# Mutating a nanobody against an Oceanospirillales response regulator

The target was a response regulator from Oceanospirillales, possibly a single domain of the full protein, and the binder was a nanobody of 112 residues.

Target sequence: MATILLVDDDEQFRYTAKQMLQIDNYRVIEASQGKEAIKALESHHDIELVITDICMPEMDGTELIRSLKERYPSLPVLAISGGQRTLNSRFTLGSARMAGAEQTLTKPISLAKFREAVRESLARSALR

Starting nanobody: EVQLVESGGGLVQAGGSLRLSCVASGILLEDQVIAWYRQPPGNERDWVATIVLEHENYADSVKGRFTVSRDNAKNTLYLQMNSLEPEDTATYYCWDAFYDIWGQGTLVTVSS

A model of the two together, with the target as the first chain:
């Protein structure tokens, strides 16, 4: 059973995504912002994947990804860009990949594609 | 074009029942994570129920009174609301989480 850190400031999306992940038998640790995410990683050494929104008001998700890769270089990161932001999501996802995100997704996302991206990201996770 | 359209709202007496429908076009509901939310007058949207694949989850305030279901042949999500209370008065929305789209909403008014 893999443990996933889910980082998103949108409580509605975070709750819904958590429900989906739990159906697939993942344990989910939540964070609403980048500082919370870093604290969770310091407290939970069994996190195998970070799923993060890149458009967060307190901390740019790109900055979070850079921090994670500096401190946890083998920990895969799946970045998600919200579809509500119509402006420049291509640049935002490009920045996430340059910061080290293993996969990037842009809403709208089918459930099948989300589940596949999670499985692929976990398969790339080095055993630790 | 992807759309979600709610219907079935109306005025109902306390203790009564209503069934809401959410009809989707442009996507297959069976491939989505869909939720019901409600917005009481002057308040924020509150989560009501979610269906993911065949799994249902409910807010504590509606457990035992509301049932979510899906008819894949009609591409329609239902919310059966029983034992309605005045506190259930709200505009009800269906929401596709991963497409990030909302329906227009349907108003439910429960009179005492």
């Amino acid at each position: 059973m893999a443990t996933i850190l889910l980082v998103d400031d949108d409580e509605q999306f975070r709750y819904t995504a958590k429900q989906m992940l739990q159906i697939d038998n993942y344990r989910v640790i939540e964070a609403s912002q980048g500082k919370e995410a870093i604290k969770a990683l310091e407290s939970h050494h069994d996190i195998e994947l970070v799923i993060t929104d890149i458009c967060m008001p307190e901390m740019d998700g790109t900055e979070l990804i850079r921090s994670l890769k500096e401190r946890y270089p083998s920990l895969p990161v799946l970045a998600i860009s919200g579809g509500q932001r119509t402006l420049n999501s291509r640049f935002t996802l490009g920045s996430a990949r340059m910061a080290g995100a293993e996969q990037t997704l842009t809403k709208p996302i089918s459930l099948a594609k989300f589940r596949e991206a999670v499985r692929e990201s976990l398969a790339r996770s080095a055993l630790r | 074009e992807v759309q979600l359209v709610e219907s079935g709202g109306g005025l109902v007496q306390a203790g009564g029942s209503l069934r809401l429908s959410c009809v989707a076009s442009g996507i297959l509901l069976e491939d989505q994570v869909i939720a019901w939310y409600r917005q009481p007058p002057g308040n924020e949207r509150d989560w009501v129920a979610t269906i993911v694949l065949e799994h249902e989850n409910y807010a504590d305030s509606v457990k035992g009174r509301f049932t979510v279901s899906r008819d894949n042949a009609k591409n329609t999500l239902y919310l059966q609301m029983n034992s309605l209370e005045p506190e259930d008065t709200a505009t009800y929305y269906c929401w596709d989480a991963f497409y990030d789209i909302w329906g227009q909403g349907t108003l439910v008014t429960v009179s005492s």

The site on the target comprised helical residues from Gln12 to Ile23 and from Leu111 to Arg115, together with loop residues at Gly83 and Lys107 to Ser110. Numbering runs sequentially along each chain rather than following an antibody scheme. All structures and binding effects described here were computed, and would need to be confirmed by experiment.

## 1. Position 57

The first round put leucine in place of Asn57, a CDR2 residue lying against target Gln19. The mutation was predicted to be helpful and was carried forward. Leucine kept the same partner, and its nonpolar side chain may have suited the hydrocarbon stem of the glutamine better than an amide did.

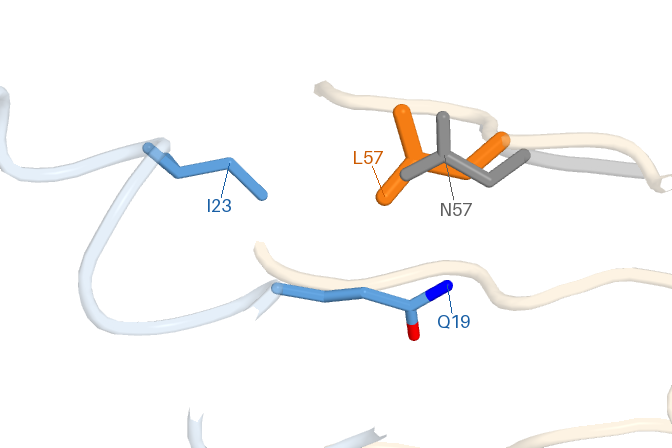
Leucine in place of Asn57 near target Gln19 and Ile23, with the old side chain gray, the new one orange and target residues blue. Dashes in these pictures mark polar contacts in a single prediction; only those that persist from model to model count as bonds in the text.

## 2. Positions 55 and 99

Methionine went in place of His55, which touched target Ile23, and glutamine in place of Tyr99, which rested on target Pro108. The pair ranked worse than the best design so far. Both contacts survived, and Gln99 hydrogen-bonded to the backbone of target Ile109, but binder Phe98 lost target Ala17. The new bond may not have repaid the loss of an aromatic ring against proline.

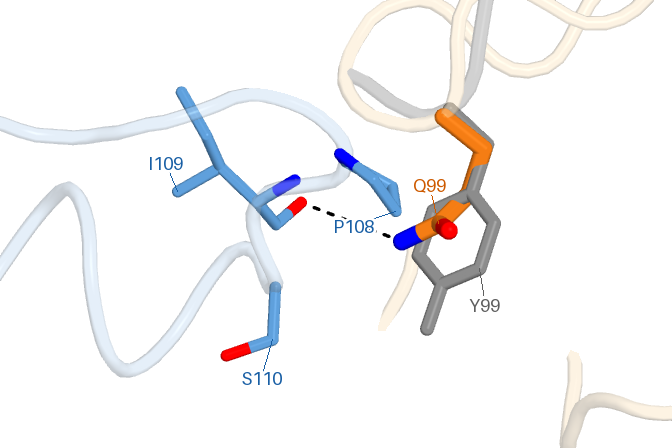
Glutamine in place of Tyr99, with target Pro108, Ile109 and Ser110.

## 3. Positions 32 and 52

This round placed isoleucine at both Gln32, which grazed target Leu111, and Val52, which met target Ile23. Predicted affinity was lower. Ile32 remained peripheral, while Ile52 also reached target Gln19 and Met20. Binder Phe98 lost target Ala17, so the added bulk may have disturbed packing elsewhere.

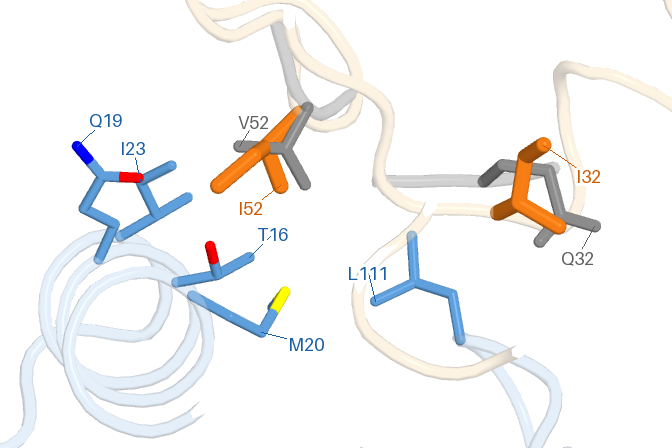
Isoleucine in place of Gln32 and Val52, with target Gln19, Met20, Ile23 and Leu111.

## 4. Positions 53 and 97

Glutamate was tried in place of Leu53, which lay on target Leu111 and Arg115, with proline in place of Ala97, a CDR3 residue touching target Thr16. The combination was predicted to be advantageous, and both mutations were kept.

Glu53 formed a salt bridge with Arg115, and Pro97 added target Phe13 to the Thr16 contact. Binder Val33 gained target Met20, although binder Trp95 lost Thr16. Charge pairing and a stiffer, better-packed loop were both plausible explanations, and this round could not separate them.

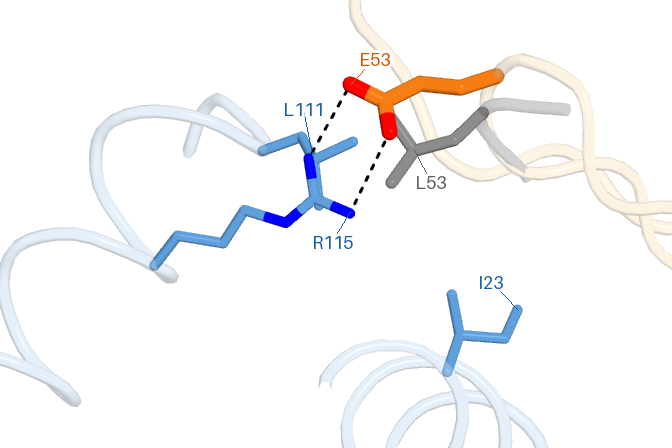
Glutamate in place of Leu53, with target Ile23, Leu111 and Arg115.

## 5. Positions 97 and 98

Next came leucine in place of Pro97, which touched target Phe13 and Thr16, and arginine in place of Phe98. The phenylalanine sat among target Phe13, Ala17, Ile109 and Phe114, and its backbone hydrogen-bonded to that of Ile109. The variant was a far poorer predicted binder.

Leu97 added target Met20, but Arg98 lay along target Pro108 to Ser110, keeping the backbone bond while leaving the hydrophobic pocket. Binder Asp100 also approached the like-charged target Asp10. The vacated pocket was probably the main cost.

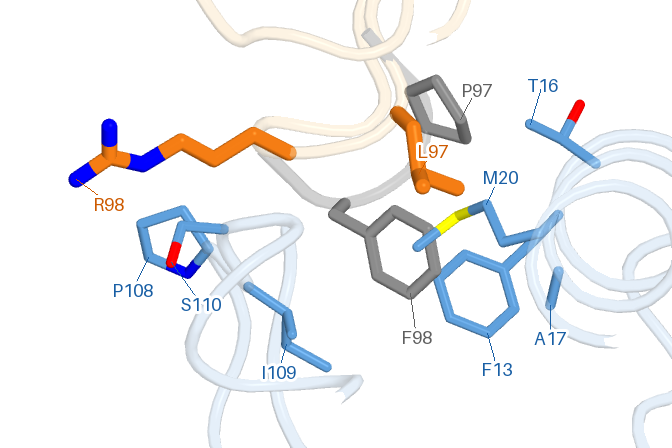
Leucine in place of Pro97 and arginine in place of Phe98, with target Phe13, Thr16, Met20 and Pro108 to Ser110.

## 6. Positions 53 and 98

The round combined valine in place of Glu53, the partner of target Arg115, with tyrosine in place of Phe98 in the pocket. It ranked far worse, and the binder could not be placed reliably. Losing the charge pair, forcing a hydroxyl into nonpolar surroundings, or both could have been responsible.

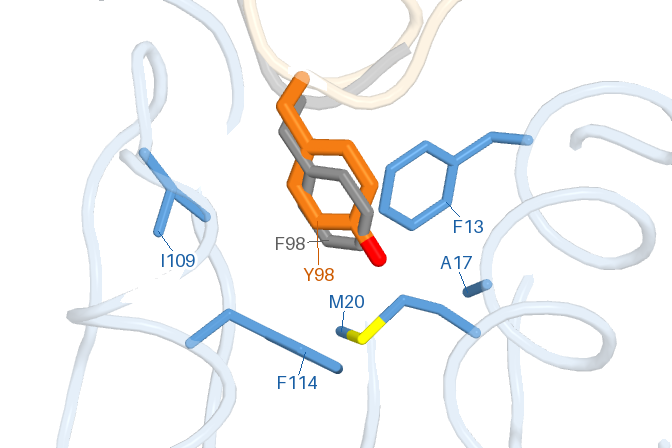
Tyrosine in place of Phe98, with target Phe13, Ala17, Ile109 and Phe114.

## 7. Positions 53 and 97

Alanine was introduced in place of the salt-bridging Glu53, and valine in place of Pro97, beside target Phe13 and Thr16. Together they were predicted to be harmful. Val97 retained both neighbours, whereas Ala53 made no lasting contact and binder Val33 lost target Met20. The missing salt bridge was the likeliest cause, though proline's rigidity had also gone.

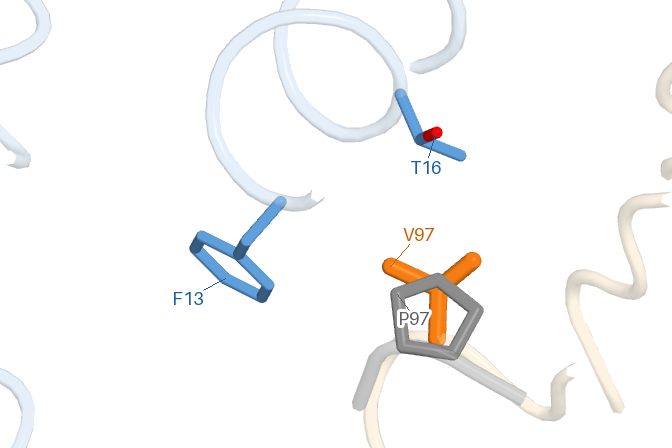
Valine in place of Pro97, with target Phe13 and Thr16.

## 8. Positions 31 and 98

Asparagine in place of Asp31, a CDR1 residue at the fringe of target Leu111, accompanied methionine in place of the pocket residue Phe98. Predicted affinity fell. Asn31 stayed marginal. Met98 preserved the backbone bond and most pocket contacts, exchanging target Ala17 for Met20, while binder Tyr99 lost target Ile109. A flexible chain probably filled this aromatic-lined space less well than a ring.

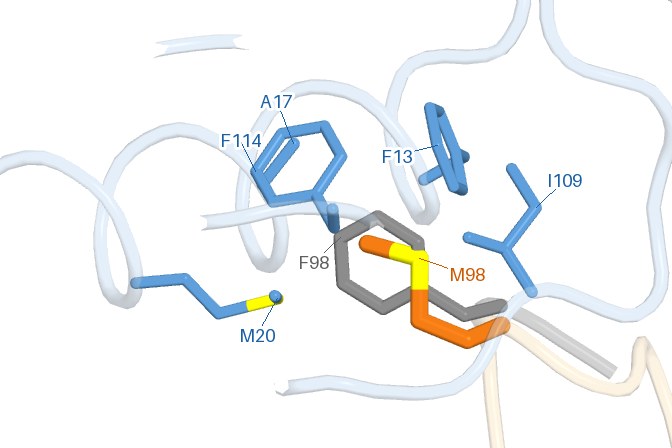
Methionine in place of Phe98, with target Phe13, Ala17, Met20, Ile109 and Phe114.

## 9. Positions 33 and 100

Glycine stood in place of Val33, which contacted target Met20 and Leu111, and leucine in place of Asp100, which skirted target Gly82 and Lys107. The result was a poorer predicted binder. Leu100 settled against Lys107, and binder Tyr37 hydrogen-bonded to target Thr16, but Gly33 scarcely reached valine's partners. Such gains may not have offset a gap between two hydrophobic residues.

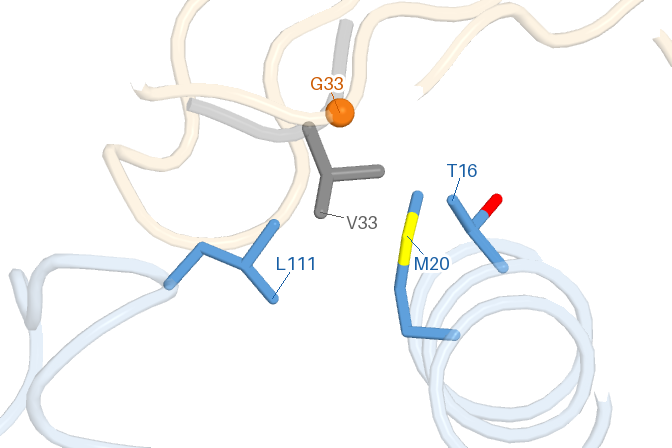
Glycine in place of Val33, with target Thr16, Met20 and Leu111.

## 10. Position 98

The only mutation was isoleucine in place of Phe98, whose ring met target Phe13, Ala17, Ile109 and Phe114. It was predicted to be severely damaging, and no dependable binding arrangement emerged. Hydrophobicity alone appeared insufficient, perhaps because a short, branched side chain could not reach as deep as the ring.

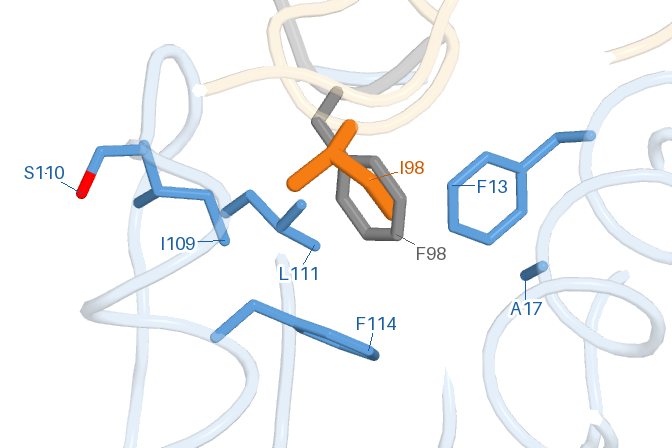
Isoleucine in place of Phe98, with target Phe13, Ala17, Ile109 and Phe114.

## 11. Position 57

Phenylalanine was tested in place of Leu57, next to target Gln19, and ranked worse. The ring kept Gln19 and added target Ile23, while binder Val33 gained target Thr16. These contacts did not explain the decline, although leucine may simply have been the better size.

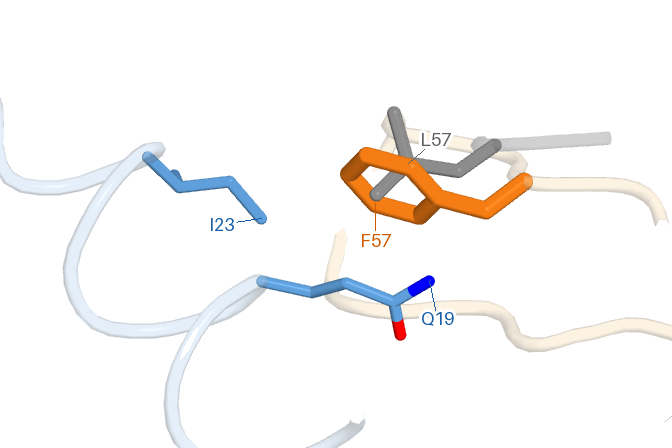
Phenylalanine in place of Leu57, with target Gln19 and Ile23.

## 12. Positions 31 and 32

This round put phenylalanine in place of Asp31, which brushed target Leu111, and serine in place of Gln32, which lightly touched target Ile109 to Leu111. The pair was predicted to be harmless but brought no clear gain, and was not kept. Both new residues only grazed Leu111, consistent with their location at the rim.

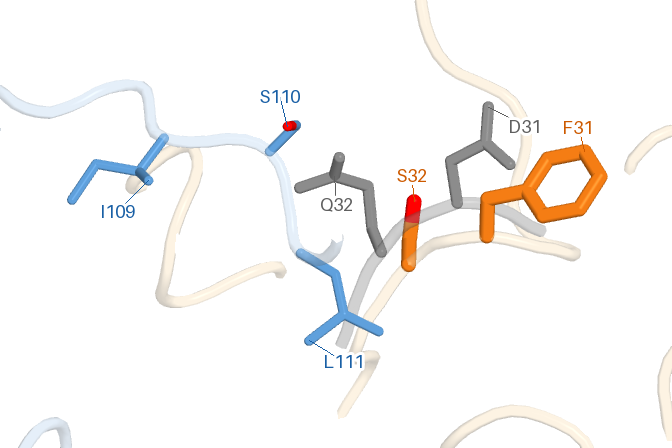
Phenylalanine in place of Asp31 and serine in place of Gln32, with target Ile109, Ser110 and Leu111.

## 13. Positions 31 and 56

Glutamate went in place of Asp31, on the edge of target Leu111, and threonine in place of Glu56, which had no persistent target contact. Predicted affinity was higher, and this became the best design so far. Glu31 remained marginal and Thr56 made no stable contact, so the interface offered no explanation for the gain.

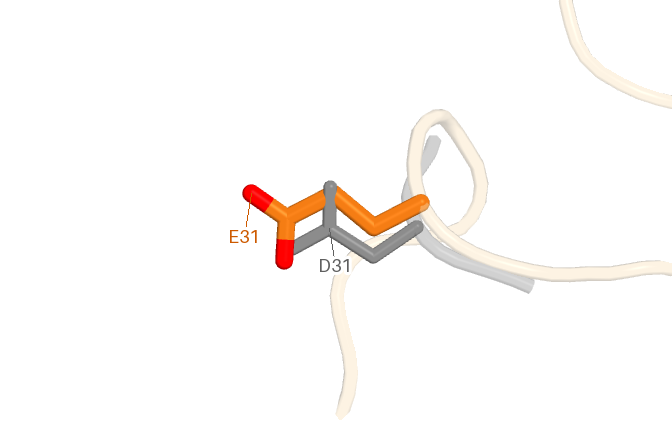
Glutamate in place of Asp31, with no target residue near enough to be drawn.

## 14. Positions 52 and 99

Isoleucine in place of Val52, the neighbour of target Ile23, was paired with asparagine in place of Tyr99, which covered target Pro108 and Ile109. The design ranked worse.

Ile52 shifted to target Met20 and Leu111, and Asn99 retained only Pro108. Binder Glu31 gained a backbone hydrogen bond with Leu111, but binder Phe98 lost its bond to Ile109. The binder seemed to have slipped along the target loop.

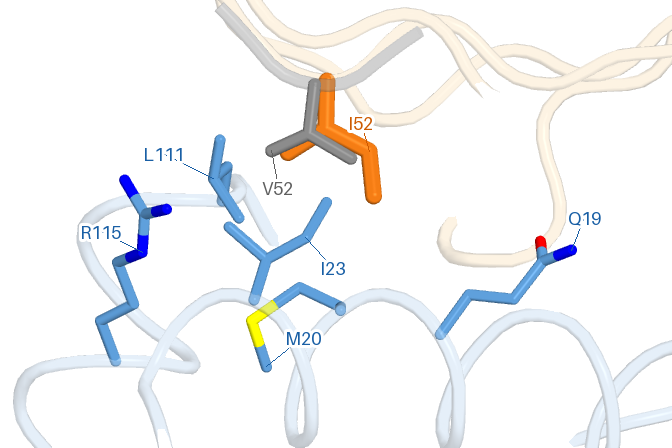
Isoleucine in place of Val52, with target Met20, Ile23 and Leu111.

## 15. Positions 50 and 53

Proline was placed at Thr50, which hydrogen-bonded to target Gln19, and valine at Glu53, which paired with target Arg115. Predicted affinity was much lower. Both polar links vanished as the binder moved, with Pro50 meeting target Gln12 and Val53 finding no regular partner. Binder Trp47, Trp95 and Trp102 each lost a helix contact, suggesting that one or both links had helped to orient the nanobody.

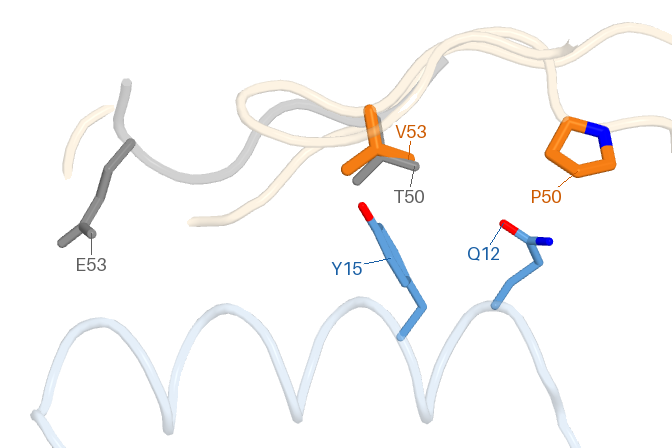
Proline in place of Thr50 and valine in place of Glu53, with target Gln12 and Tyr15 and the old binder overlaid on the new pose.

## 16. Positions 99 and 100

Asparagine was introduced in place of both Tyr99, which lay on target Pro108 and Ile109, and Asp100, which skimmed target Gly83 and Lys107. The mutations were predicted to be harmful together.

Asn99 hydrogen-bonded through its backbone to Lys107, and Asn100 bonded to the backbone of Gly83. However, binder Phe98 lost its bond to Ile109, as in round 14. Both variants carried Asn99, suggesting that the tyrosine helped hold CDR3 in register.

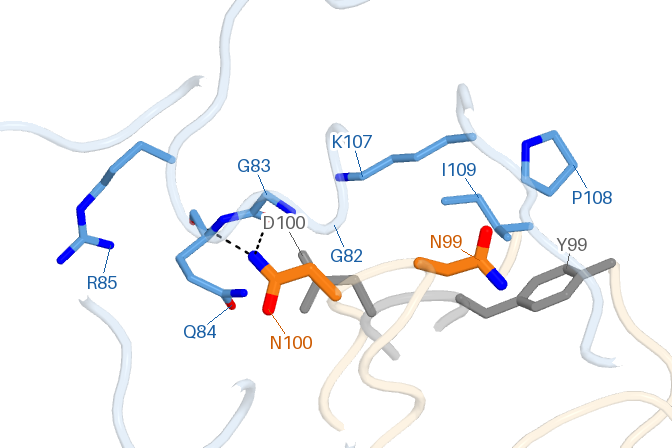
Asparagine in place of Tyr99 and Asp100, with target Gly83, Gln84 and Lys107 to Ile109.

## 17. Position 32

Methionine in place of Gln32, which lightly touched target Ile109 to Leu111, gave a poorer predicted binder. Met32 only grazed Leu111. Binder Val52 and Glu53 gained contact with that leucine, while binder Val33 lost target Met20. A nonpolar chain may have unsettled this rim, where serine had been tolerated alongside Phe31.

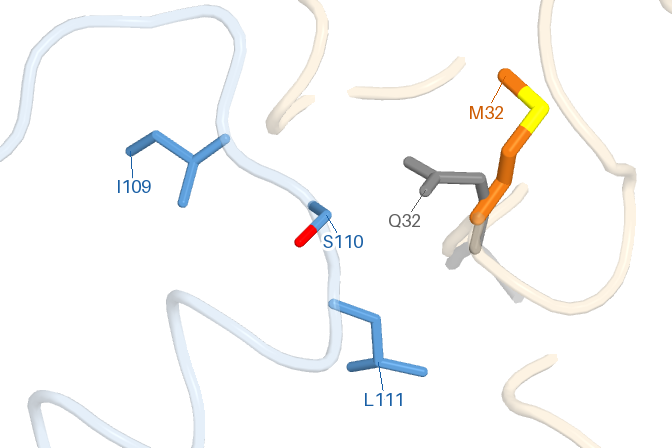
Methionine in place of Gln32, with target Ile109, Ser110 and Leu111.

## 18. Position 98

Isoleucine was put in place of Phe98, the occupant of the pocket between target Phe13 and Phe114, in the design now carrying Glu31 and Thr56. It ranked far worse, with no trustworthy placement on the target. The mutations from round 13 apparently could not compensate for the missing ring.

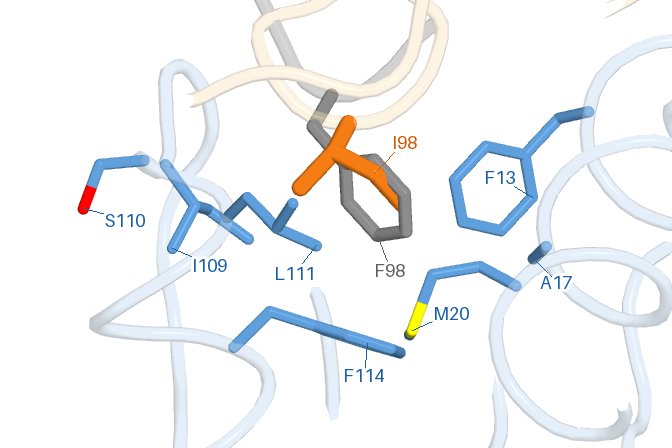
Isoleucine in place of Phe98, with target Phe13, Ala17, Met20, Ile109 and Phe114.

## 19. Positions 32 and 98

This round joined methionine in place of Gln32, bordering target Ile109 to Leu111, with isoleucine in place of Phe98 in the pocket. The combination was predicted to be highly damaging, and the binding arrangement was uncertain. Ile98 had behaved this way alone, so it probably accounted for most of the loss.

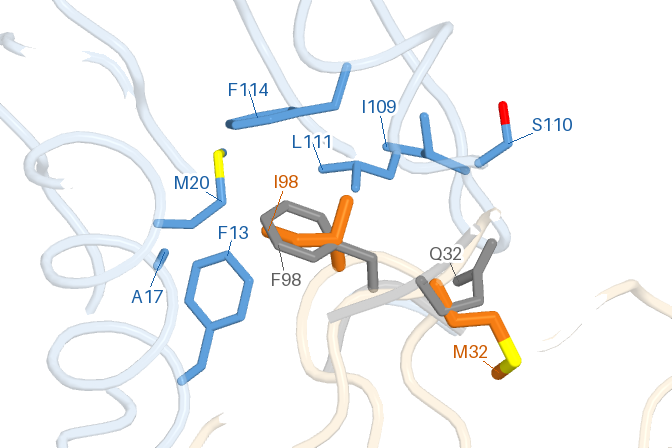
Methionine in place of Gln32 and isoleucine in place of Phe98, with target Phe13, Ile109, Leu111 and Phe114.

## The resulting design and what the target favored

The best design overall came from round 13 and differed from the start by Glu31, Glu53, Thr56, Leu57 and Pro97. It was a far better predicted binder than the starting nanobody, although its modelled interface was only moderately certain.

Final nanobody: EVQLVESGGGLVQAGGSLRLSCVASGILLEEQVIAWYRQPPGNERDWVATIVEEHTLYADSVKGRFTVSRDNAKNTLYLQMNSLEPEDTATYYCWDPFYDIWGQGTLVTVSS

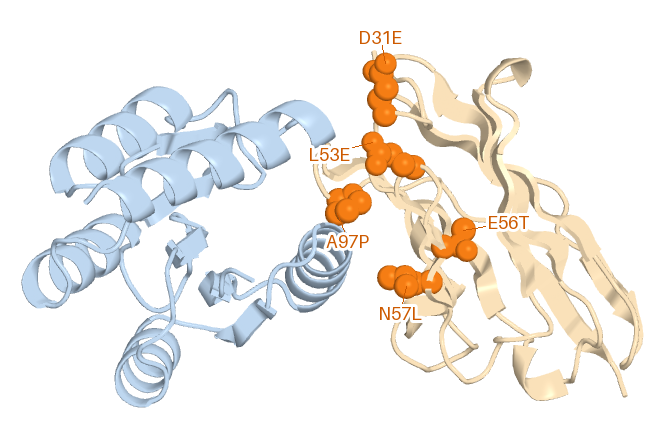
The final complex, with the target pale blue, the binder pale orange and side chains differing from the start as orange spheres.

Above all, the predictions favored phenylalanine at binder position 98, filling the pocket of target Phe13, Ala17, Ile109 and Phe114 and bonding to the Ile109 backbone. They also favored Tyr99 over target Pro108 and Pro97 against target Phe13 and Thr16, although neither was varied alone.

Around this core, the preferred designs had an acid at binder position 53 for target Arg115 and a hydrogen-bonding threonine at 50 for target Gln19. Modest aliphatic residues suited the rest: Val33 for target Met20 and Leu111, Val52 for target Ile23, and Leu57 for target Gln19. Binder Tyr37, Trp47, Trp95 and Trp102 covered the first target helix but were never mutated.

The predictions argued against replacing Phe98, giving up the salt bridge, removing the side chain at 33 or adding bulk at 52 and 57. Extra hydrogen bonds did not make up for variants that lost the aromatic ring at 99.